The starting design was an antibody Fv set against the strands and loops of a metal-dependent phosphohydrolase from Methanoplanus. All structures and effects described here were computed rather than measured.

Target: MITESEVRDIFALLESANADIDHACQVSKLSNALFSELSGLHKLGEDELRLLYYSSMLHDIGISVSEKGHHKNSYDLIMSDKTLSLTNEERAVVANTARYHRKAGPKVSHNEFMGLSAEERHIVEVLSAILRIGDGLDRTHMSLIYRLSCRISDKYVWIRCYSDYHSRFDEEAALKKSDLFENIFEHKVIIEWETG

Starting design: VH: QVQLVQSGAEVKKPGASVKVSCKASGYTFTKYIAHWVRQAPGQGLEWMGETVLKEGFTTYNEKFKGKATMTRDTSTSTAYMELSSLRSEDTAVYYCTIGYFMDDEETYWGQGTLVTVSS VL: DIVMTQTPLSLSVTPGQPASISCRSSQSLVLSNGETDLEWYLQKPGQSPKLLIYKVSDRASGVPDRFSGSGSGTGFTLKISRVEAEDVGVYYCFQSTHTPSTFGGGTKLEIK

Structure prediction before any mutation:
């Protein structure tokens, strides 16, 4: 379980990077909810949820370096950070997960990814697949979704988003970012909105 | 309160094709999954396939791949099933039914469409 | 394909007496989240099928409480505590846990 001290250190790092804290918090909230709702599919536990919290909160800190390629800058900032209470192994998982929140997924040509153990690579794939959807669900940076629920079948993952407004931009972005998830789990992602 | 109205009975010769329509009245057509179920004379029910109406994603029972084509038109709230290369064994009542994946109780059935294939 | 085997194939029941219909699946119907998508339908003569029971034991709206469902894994039962004349028709179990979704062969209920 993540501690109050760890949360404080994450916020301090976000502040030092002049990050969009509201977006980070929203993506973390949505990603953690997806992780919990989809436990029957990924079979991961609390240790990986803690790493997802780090990855989701920190996924965009590399914007402080440059907007282009910020996911790789996020990797570098996480790997070089000395303030977070992460082991070397945990840090590598968190940094890789943040790197893969956009653009190309993990590949055998990626040395940093291939330097992980097989178990750690699996964790990165699952966590980044979830983070991509959570990030897409706040594409507007307006924190519109206050809750979500999921149902799983042998063919689908249905995600019901609860919000006062239906955001087609956030919906479309999340669907576009579902490809890694759909490939890993061989399930079609369906997103729907419950307003009111 | 969704009502499904299917197209009328059809009589076809072997080798022809038929397209059965299923029009939903009222509400949010796209939140449902549409299924097609057949019932040959004096026989039980057989699931043919389904379409997620929001996305158009279709899954066929392997038995009916190449025989059935399932589509939809969201602008008219209508699901379609086309049967090709009809044979006498295709004589059956064909039902459309829709369900909401997030609430199993939301299930609605059309009245059925009799397709008769005779020479 | 999951085979759904219903027994008996037909029942003849005196009004007011109980009836019980069994359905067995060739594989477990438990989803990864622990739920089971097992339904019961009644097709009355000349009508479309109508949902009676979903998720093994939940009655659909408007279904009398004399209907109850039970079971888990591969074995399921529909019970009618007191059969009435309006209960005549063919009962089907249906699984949608595994693709292709499959119906049982049906159980015809008649009044003695």
């Amino acid at each position: 379980m993540i501690t109050e001290s760890e949360v404080r250190d994450i916020f301090a790092l976000l502040e030092s990077a002049n990050a969009d804290i509201d977006h980070a918090c929203q993506v973390s909230k949505l990603s953690n909810a997806l992780f919990s709702e989809l436990s029957g599919l990924h079979k991961l536990g609390e240790d990986e949820l803690r790493l997802l919290y780090y990855s989701s909160m920190l996924h965009d800190i590399g914007i402080s370096v440059s907007e282009k390629g910020h996911h790789k800058n996020s990797y570098d900032l996480i790997m070089s950070d000395k303030t977070l209470s992460l082991t070397n192994e945990e840090r590598a998982v968190v940094a890789n997960t943040a790197r893969y929140h956009r653009k190309a997924g993990p590949k055998v040509s990626h040395n940093e990814f291939m330097g992980l153990s097989a178990e750690e690579r699996h964790i990165v794939e699952v966590l980044s697949a979830i983070l991509r959807i959570g990030d897409g669900l706040d594409r507007t940076h307006m924190s519109l979704i206050y809750r979500l629920s999921c149902r799983i079948s042998d063919k689908y993952v249905w995600i019901r988003c609860y919000s006062d407004y239906h955001s087609r931009f956030d919906e479309e972005a999340a669907l576009k970012k579902s490809d890694l998830f759909e490939n890993i789990f061989e399930h079609k992602v369906i997103i729907e909105w419950e307003t009111g | 309160q969704v009502q499904l109205v299917q197209s009328g009975a059809e009589v076809k010769k072997p080798g022809a094709s038929v397209k059965v329509s299923c029009k939903a009245s009222g509400y949010t057509f796209t939140k449902y999954i549409a299924h097609w179920v057949r019932q040959a004379p004096g026989q039980g029910l057989e699931w043919m396939g389904e379409t997620v109406l929001k996305e158009g994603f279709t899954t066929y029972n392997e038995k009916f791949k190449g025989k059935a084509t399932m589509t939809r038109d969201t602008s008219t709230s209508t699901a379609y099933m086309e049967l090709s290369s009809l044979r006498s064994e295709d004589t059956a009542v064909y039902y459309c039914t829709i369900g909401y994946f997030m609430d199993d109780e939301e299930t609605y059935w059309g009245q059925g469409t009799l397709v008769t294939v005779s020479s | 394909d999951i085979v759904m085997t219903q027994t008996p194939l037909s029942l003849s029941v005196t009004p007011g007496q109980p009836a019980s219909i069994s359905c067995r699946s060739s594989q477990s119907l438990v989803l990864s989240n622990g739920e089971t998508d097992l339904e019961w339908y009644l097709q009355k003569p000349g009508q479309s099928p109508k949902l009676l029971i979903y998720k093994v034991s939940d009655r659909a709206s408007g279904v009398p409480d004399r209907f109850s469902g039970s079971g888990s894994g591969t074995g399921f039962t529909l019970k009618i505590s007191r059969v009435e004349a309006e209960d005549v028709g063919v009962y089907y179990c249906f699984q949608s846990t595994h693709t292709p979704s499959t119906f049982g062969g049906g159980t015809k209920l008649e009044i003695k």

Residues are numbered sequentially along each chain, and those without a VH or VL label belong to the target. VH Tyr100, Phe101 and Met102 covered the patch around Arg151, Trp158 and Arg160, while CDR-H2 rested on Tyr156 and Ile190. VH Asp104 and VL Asp37 formed salt bridges with Arg151, and VL Thr99 hydrogen-bonded to Asp154.

## Candidate 1: CDR-H2 and CDR-L1

For predicted binding, combining VH Glu50Gln, VH Phe57Ile and VL Glu35Leu was very harmful. VH Glu50 had hydrogen-bonded to Tyr156, VH Phe57 had lain against Tyr156 and Lys188, and VL Glu35 had grazed Arg151. Disturbing two partners of Tyr156 may have been costly, but no reliable pose emerged to show it.

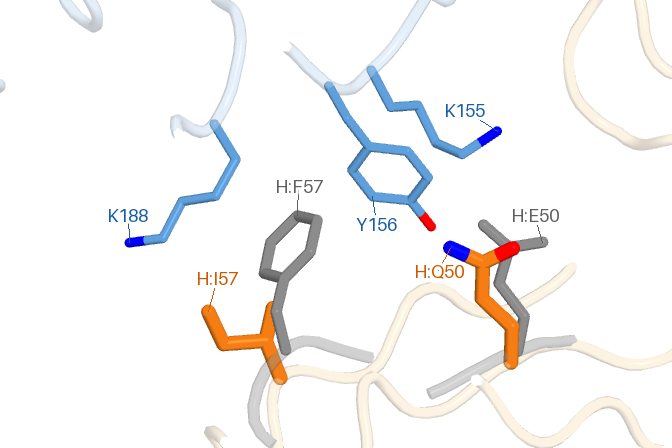
VH Phe57Ile and Glu50Gln laid onto the earlier pose near Lys155, Tyr156 and Lys188, with old side chains gray, new ones orange and target residues blue. Here and below, any dashes link polar atoms that lie close in one sampled model; some don't hold up in repeat predictions, and the text doesn't count them.

## Candidate 2: VH 50 and 59, VL 32

With VH Glu50Leu, VH Thr59Tyr and VL Ser32Gln, the complex was predicted to form far less readily. Leucine could not supply the hydrogen bond to Tyr156, and the other substitutions enlarged small residues that had touched Lys155 and Gly40. The model found no convincing placement, leaving the cause open.

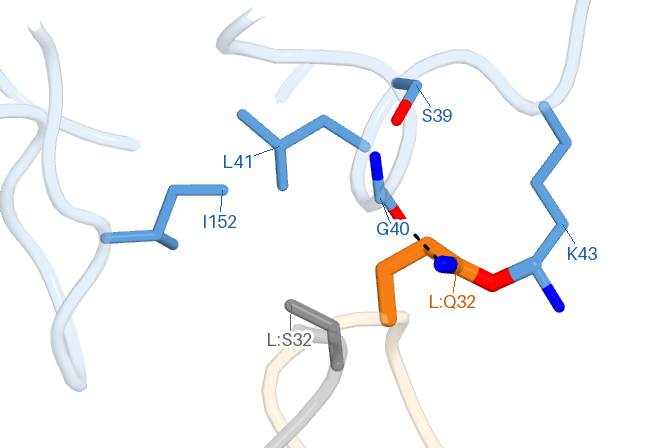
VL Ser32Gln near Ser39, Gly40, Leu41, Lys43 and Ile152.

## Candidate 3: Proline in CDR-L1

VL Glu35Pro weakened predicted binding. Both residues only brushed Arg151, so the contacts offered little explanation. Losing a negative charge near the arginine, or constraining the loop, may have mattered.

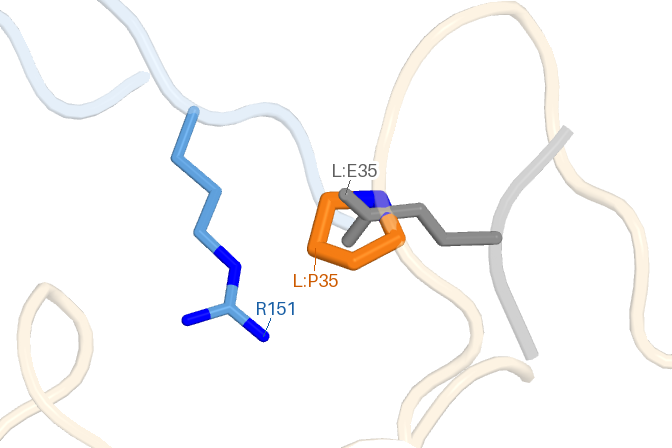
VL Glu35Pro beside Arg151.

## Candidate 4: CDR-H2 and CDR-L3

Together, VH Glu55Tyr, VH Phe57Ile and VL Thr97Asp amounted to a major downgrade in modelled binding. VH Tyr55 kept the contact with Ile190, reached Leu175, and hydrogen-bonded to Glu171 and the Ile191 backbone. However, VH Ile57 lost Lys188 and hardly reached Tyr156, which also lost contact with VH Ile33. VL Asp97 remained at the fringe of Asp154. Poorer packing around Tyr156 may have outweighed the new bonds.

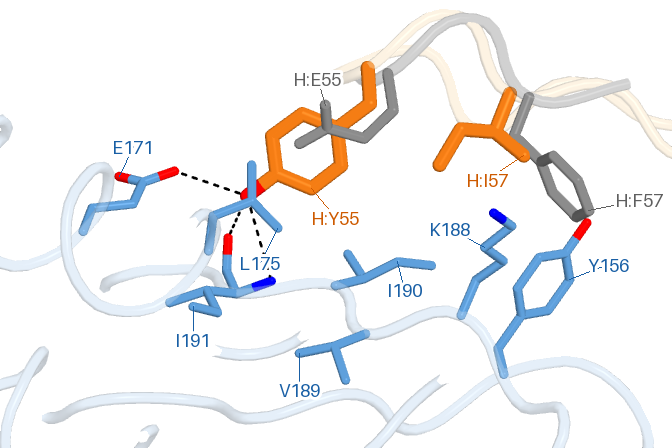
VH Glu55Tyr and Phe57Ile with Tyr156, Glu171, Leu175, Lys188, Ile190 and Ile191.

## Candidate 5: Arginine in CDR-L3

VL Thr97Arg alone was severely harmful to predicted binding. The threonine had only skimmed Asp154, and although arginine offered a complementary charge, no dependable pose resulted. This position may suit a small, neutral side chain for reasons of space or loop shape.

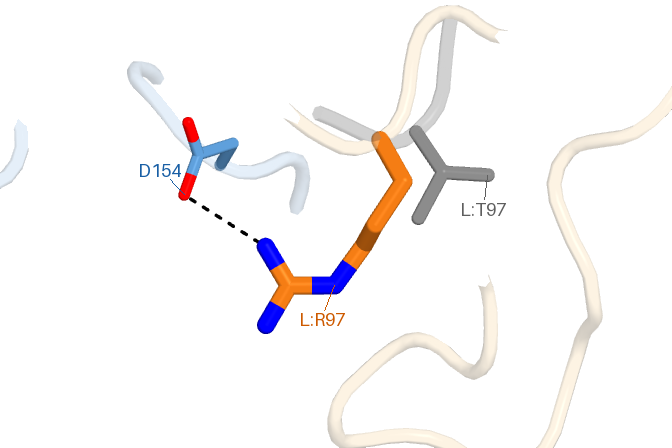
VL Thr97Arg beside Asp154.

## Candidate 6: Phenylalanine in CDR-H3

Upon VH Tyr100Phe, the modelled complex formed far less readily. The tyrosine had both packed against and hydrogen-bonded to Arg160 and Glu192. Removing just its hydroxyl left no credible pose, suggesting that those polar bonds anchored the loop.

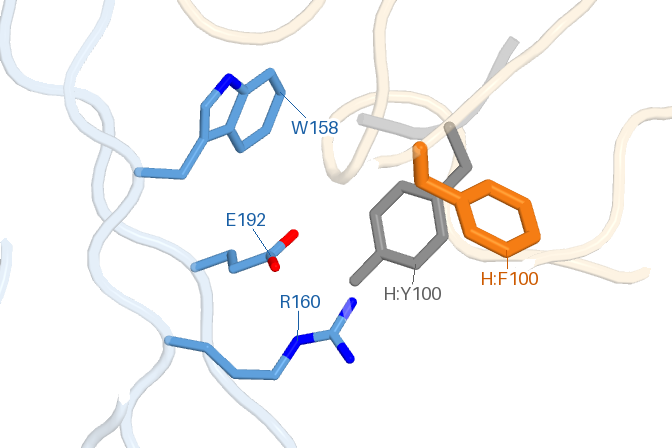
VH Tyr100Phe with Trp158, Arg160 and Glu192.

## Candidate 7: VH 102, VL 30 and 32

VH Met102Phe, VL Val30Leu and VL Ser32Ala together greatly weakened predicted binding. The ring kept methionine's contacts with Cys150, Arg151, Trp158 and Arg160 and added Ser149 and Glu192, while VH Ile33 lost Tyr156. VL Leu30 stayed clear of the target, and VL Ala32 still touched Gly40. A rigid ring may have fitted less well than flexible methionine, though its effect was not isolated.

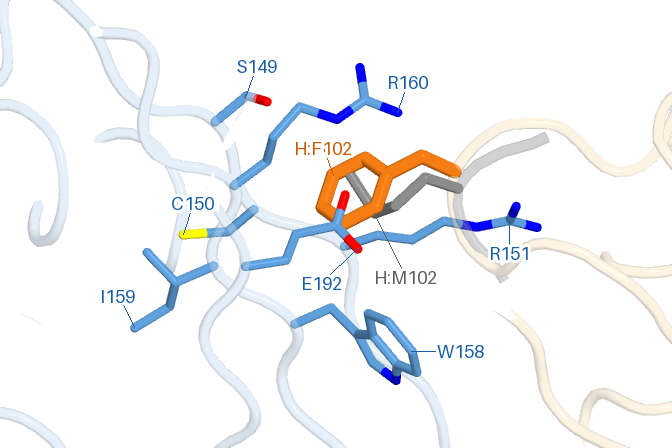
VH Met102Phe with Ser149, Cys150, Arg151, Trp158, Arg160 and Glu192.

## Candidate 8: VH 32 and 100, VL 32

The trio of VH Tyr32Phe, VH Tyr100Arg and VL Ser32Ala was a steep downgrade in computed binding, with no trustworthy pose. VH Tyr32 had made no lasting contact, and VL Ser32 had touched Gly40. The likeliest cause was again the loss of VH Tyr100, whose ring and hydroxyl gave way to a positive charge near Arg160.

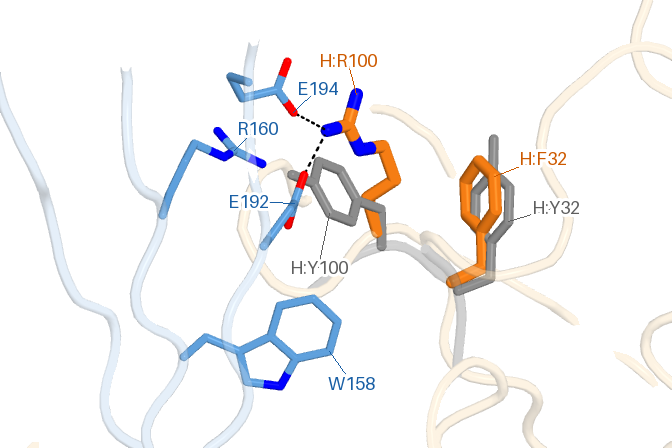
VH Tyr100Arg and Tyr32Phe with Trp158, Arg160, Glu192 and Glu194.

## Candidate 9: Both CDR3 loops

For predicted binding, VH Met102Ile with VH Asp104Pro and VL Thr97Asp was highly detrimental. The set put a branched residue into the patch by Trp158, removed a salt bridge to Arg151 and placed an acid near Asp154. Without a reliable pose, these effects could not be separated.

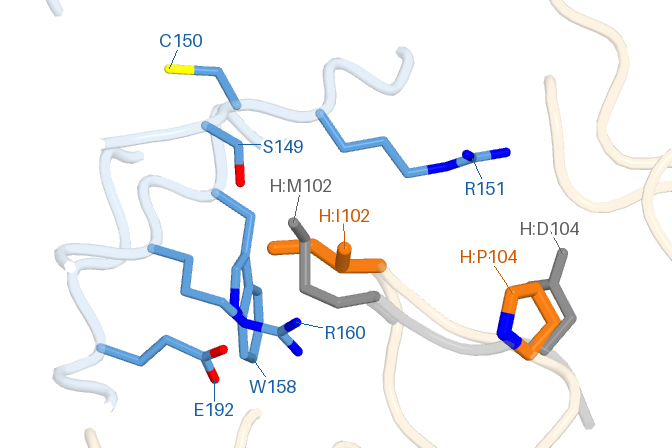
VH Met102Ile and Asp104Pro with Cys150, Arg151, Trp158 and Arg160.

## Candidate 10: Serine in CDR-L1

Upon VL Leu31Ser, the complex was predicted to form more readily. Leucine had only grazed Ile152, and serine made no steady contact at all. Nearby, however, VL Asn33 now packed against Ile152 and hydrogen-bonded to its backbone. The smaller residue probably let the loop settle against this strand. This became the working design, in which VL Ser32 also touched Ile152 and VL Glu35 formed a salt bridge with Arg151.

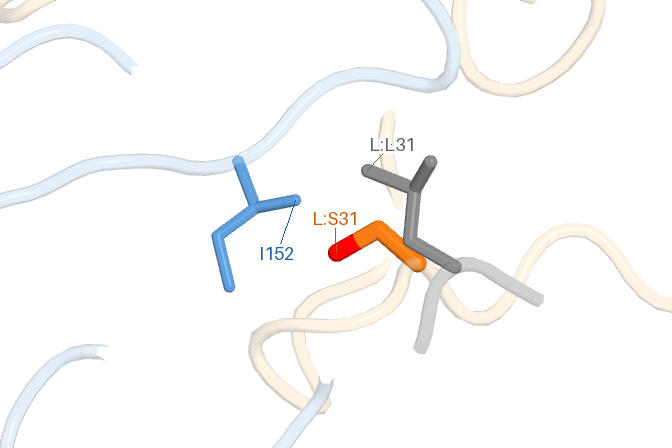
VL Leu31Ser beside Ile152.

## Candidate 11: VH 57 and 102, VL 33

Adding VH Phe57Tyr, VH Met102Phe and VL Asn33Asp weakened predicted binding relative to the new working design. VH Tyr57 additionally reached Ile190, and VH Phe102 reached Glu192. VL Asp33 kept the backbone bond to Ile152 and gained a salt bridge to Arg151, but VH Asp104 and VL Glu35 lost theirs. That exchange or the bulkier ring at VH 102 could have been responsible.

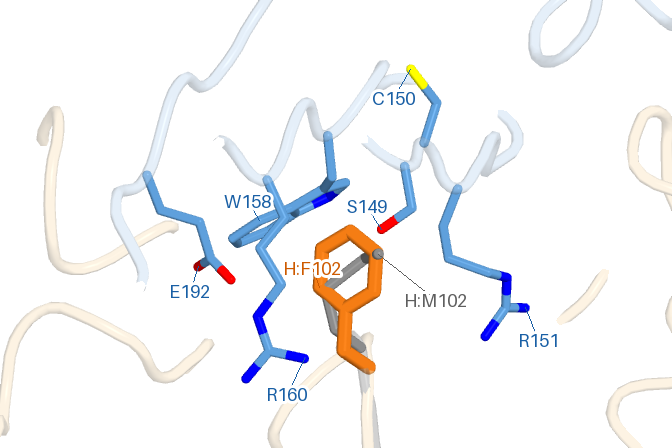
VH Met102Phe among Ser149, Cys150, Arg151, Trp158, Arg160 and Glu192.

## Candidate 12: VH 104, VL 32 and 33

VH Asp104Pro, VL Ser32Ala and VL Asn33Asp together were an upgrade to modelled binding. VL Ala32 stayed against Ile152, while VL Asp33 retained asparagine's packing and backbone bond and added a salt bridge to Arg151.

Other contacts with Arg151 shifted. Proline gave up the VH 104 salt bridge, VH Phe101 lost its backbone hydrogen bond, and VL Glu35 went from a salt bridge to packing. The positive VL Lys55 was also no longer close to the arginine. A better-placed acid and less repulsion plausibly outweighed the losses. All three substitutions entered the working design, though none could be credited alone.

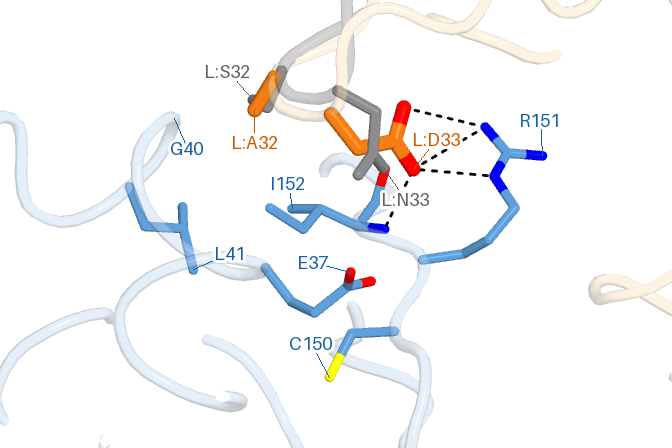
VL Asn33Asp and Ser32Ala with Gly40, Cys150, Arg151 and Ile152.

## Candidate 13: VH 102, VL 97 and 99

For predicted binding, introducing VH Met102Phe, VL Thr97Asp and VL Thr99Gly was very harmful. Glycine lost threonine's two hydrogen bonds to Asp154 and its packing on Lys155, while VL Asp97 made only glancing contact with Asp154. VH Phe102 spread onto Ser149, Ile159 and Glu192. VH Phe101 regained its bond to Arg151, but VL Lys55 again sat near that like charge. Releasing the Asp154 loop probably contributed to the decline.

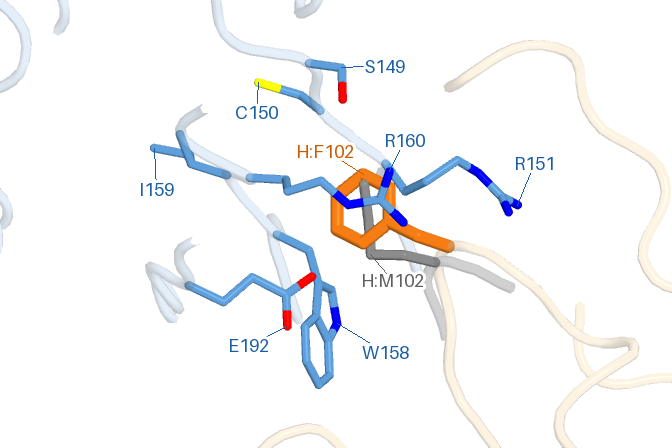
VH Met102Phe with Ser149, Arg151, Trp158, Ile159, Arg160 and Glu192.

## Candidate 14: Tyrosine in CDR-H2

Upon VH Phe57Tyr, the complex was predicted to form about as readily as the working design's. Tyrosine preserved the packing on Tyr156 and Lys188 and added Ile190, suggesting that the shared ring did the useful work. The substitution was not retained.

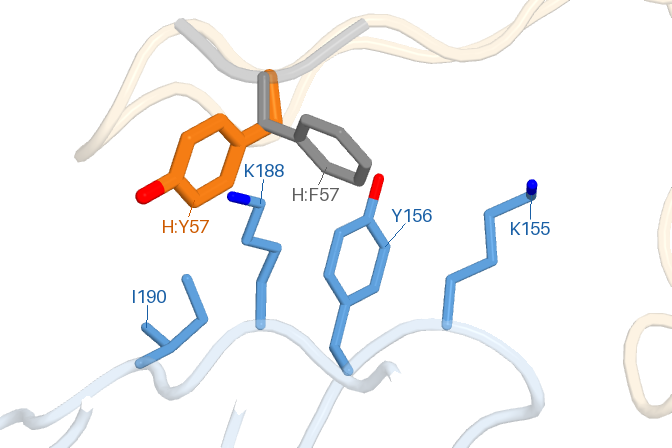
VH Phe57Tyr with Lys155, Tyr156, Lys188 and Ile190.

## What the target wanted

Candidate 12 was the best overall, carrying VH Asp104Pro and VL Leu31Ser, Ser32Ala and Asn33Asp. Its interface was confidently modelled, and its predicted binding was far better than the starting design's.

Final design: VH: QVQLVQSGAEVKKPGASVKVSCKASGYTFTKYIAHWVRQAPGQGLEWMGETVLKEGFTTYNEKFKGKATMTRDTSTSTAYMELSSLRSEDTAVYYCTIGYFMDPEETYWGQGTLVTVSS VL: DIVMTQTPLSLSVTPGQPASISCRSSQSLVSADGETDLEWYLQKPGQSPKLLIYKVSDRASGVPDRFSGSGSGTGFTLKISRVEAEDVGVYYCFQSTHTPSTFGGGTKLEIK

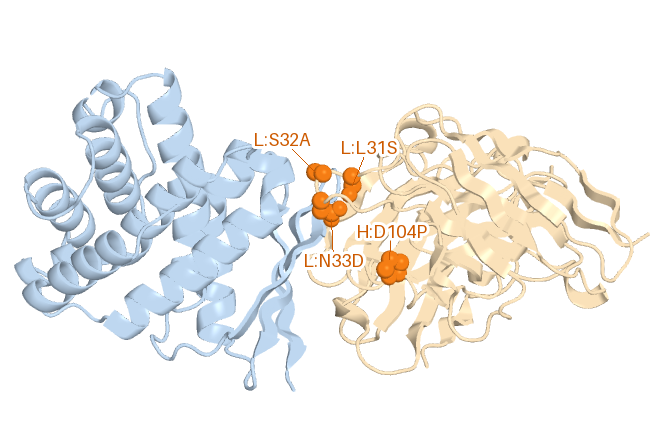
The final complex, with the target pale blue, the binder pale orange and side chains that differ from the start as orange spheres.

The predictions favored a hydrophobic center over Trp158, supplied by VH Ile33, Val52, Phe101 and Met102, with tyrosine at VH 100 bonding to Arg160 and Glu192. Around Tyr156 they favored glutamate at VH 50 and either phenylalanine or tyrosine at VH 57. VH Lys54 paired with Glu171, and VL Thr99 held Asp154. Along Arg151 and Ile152, the preferred arrangement had small residues at VL 31 and 32 and acids at VL 33, 35 and 37.

The clearest changes to avoid were removing the VH Tyr100 hydroxyl, or placing arginine at VL 97 or proline at VL 35. Replacing VH Glu50 or Met102, or using isoleucine at VH 57, aspartate at VL 97 or glycine at VL 99, also fared poorly, though only in combinations. Extra contacts alone did not ensure better predicted binding, and both gains came with changes to CDR-L1 beside Arg151 and Ile152.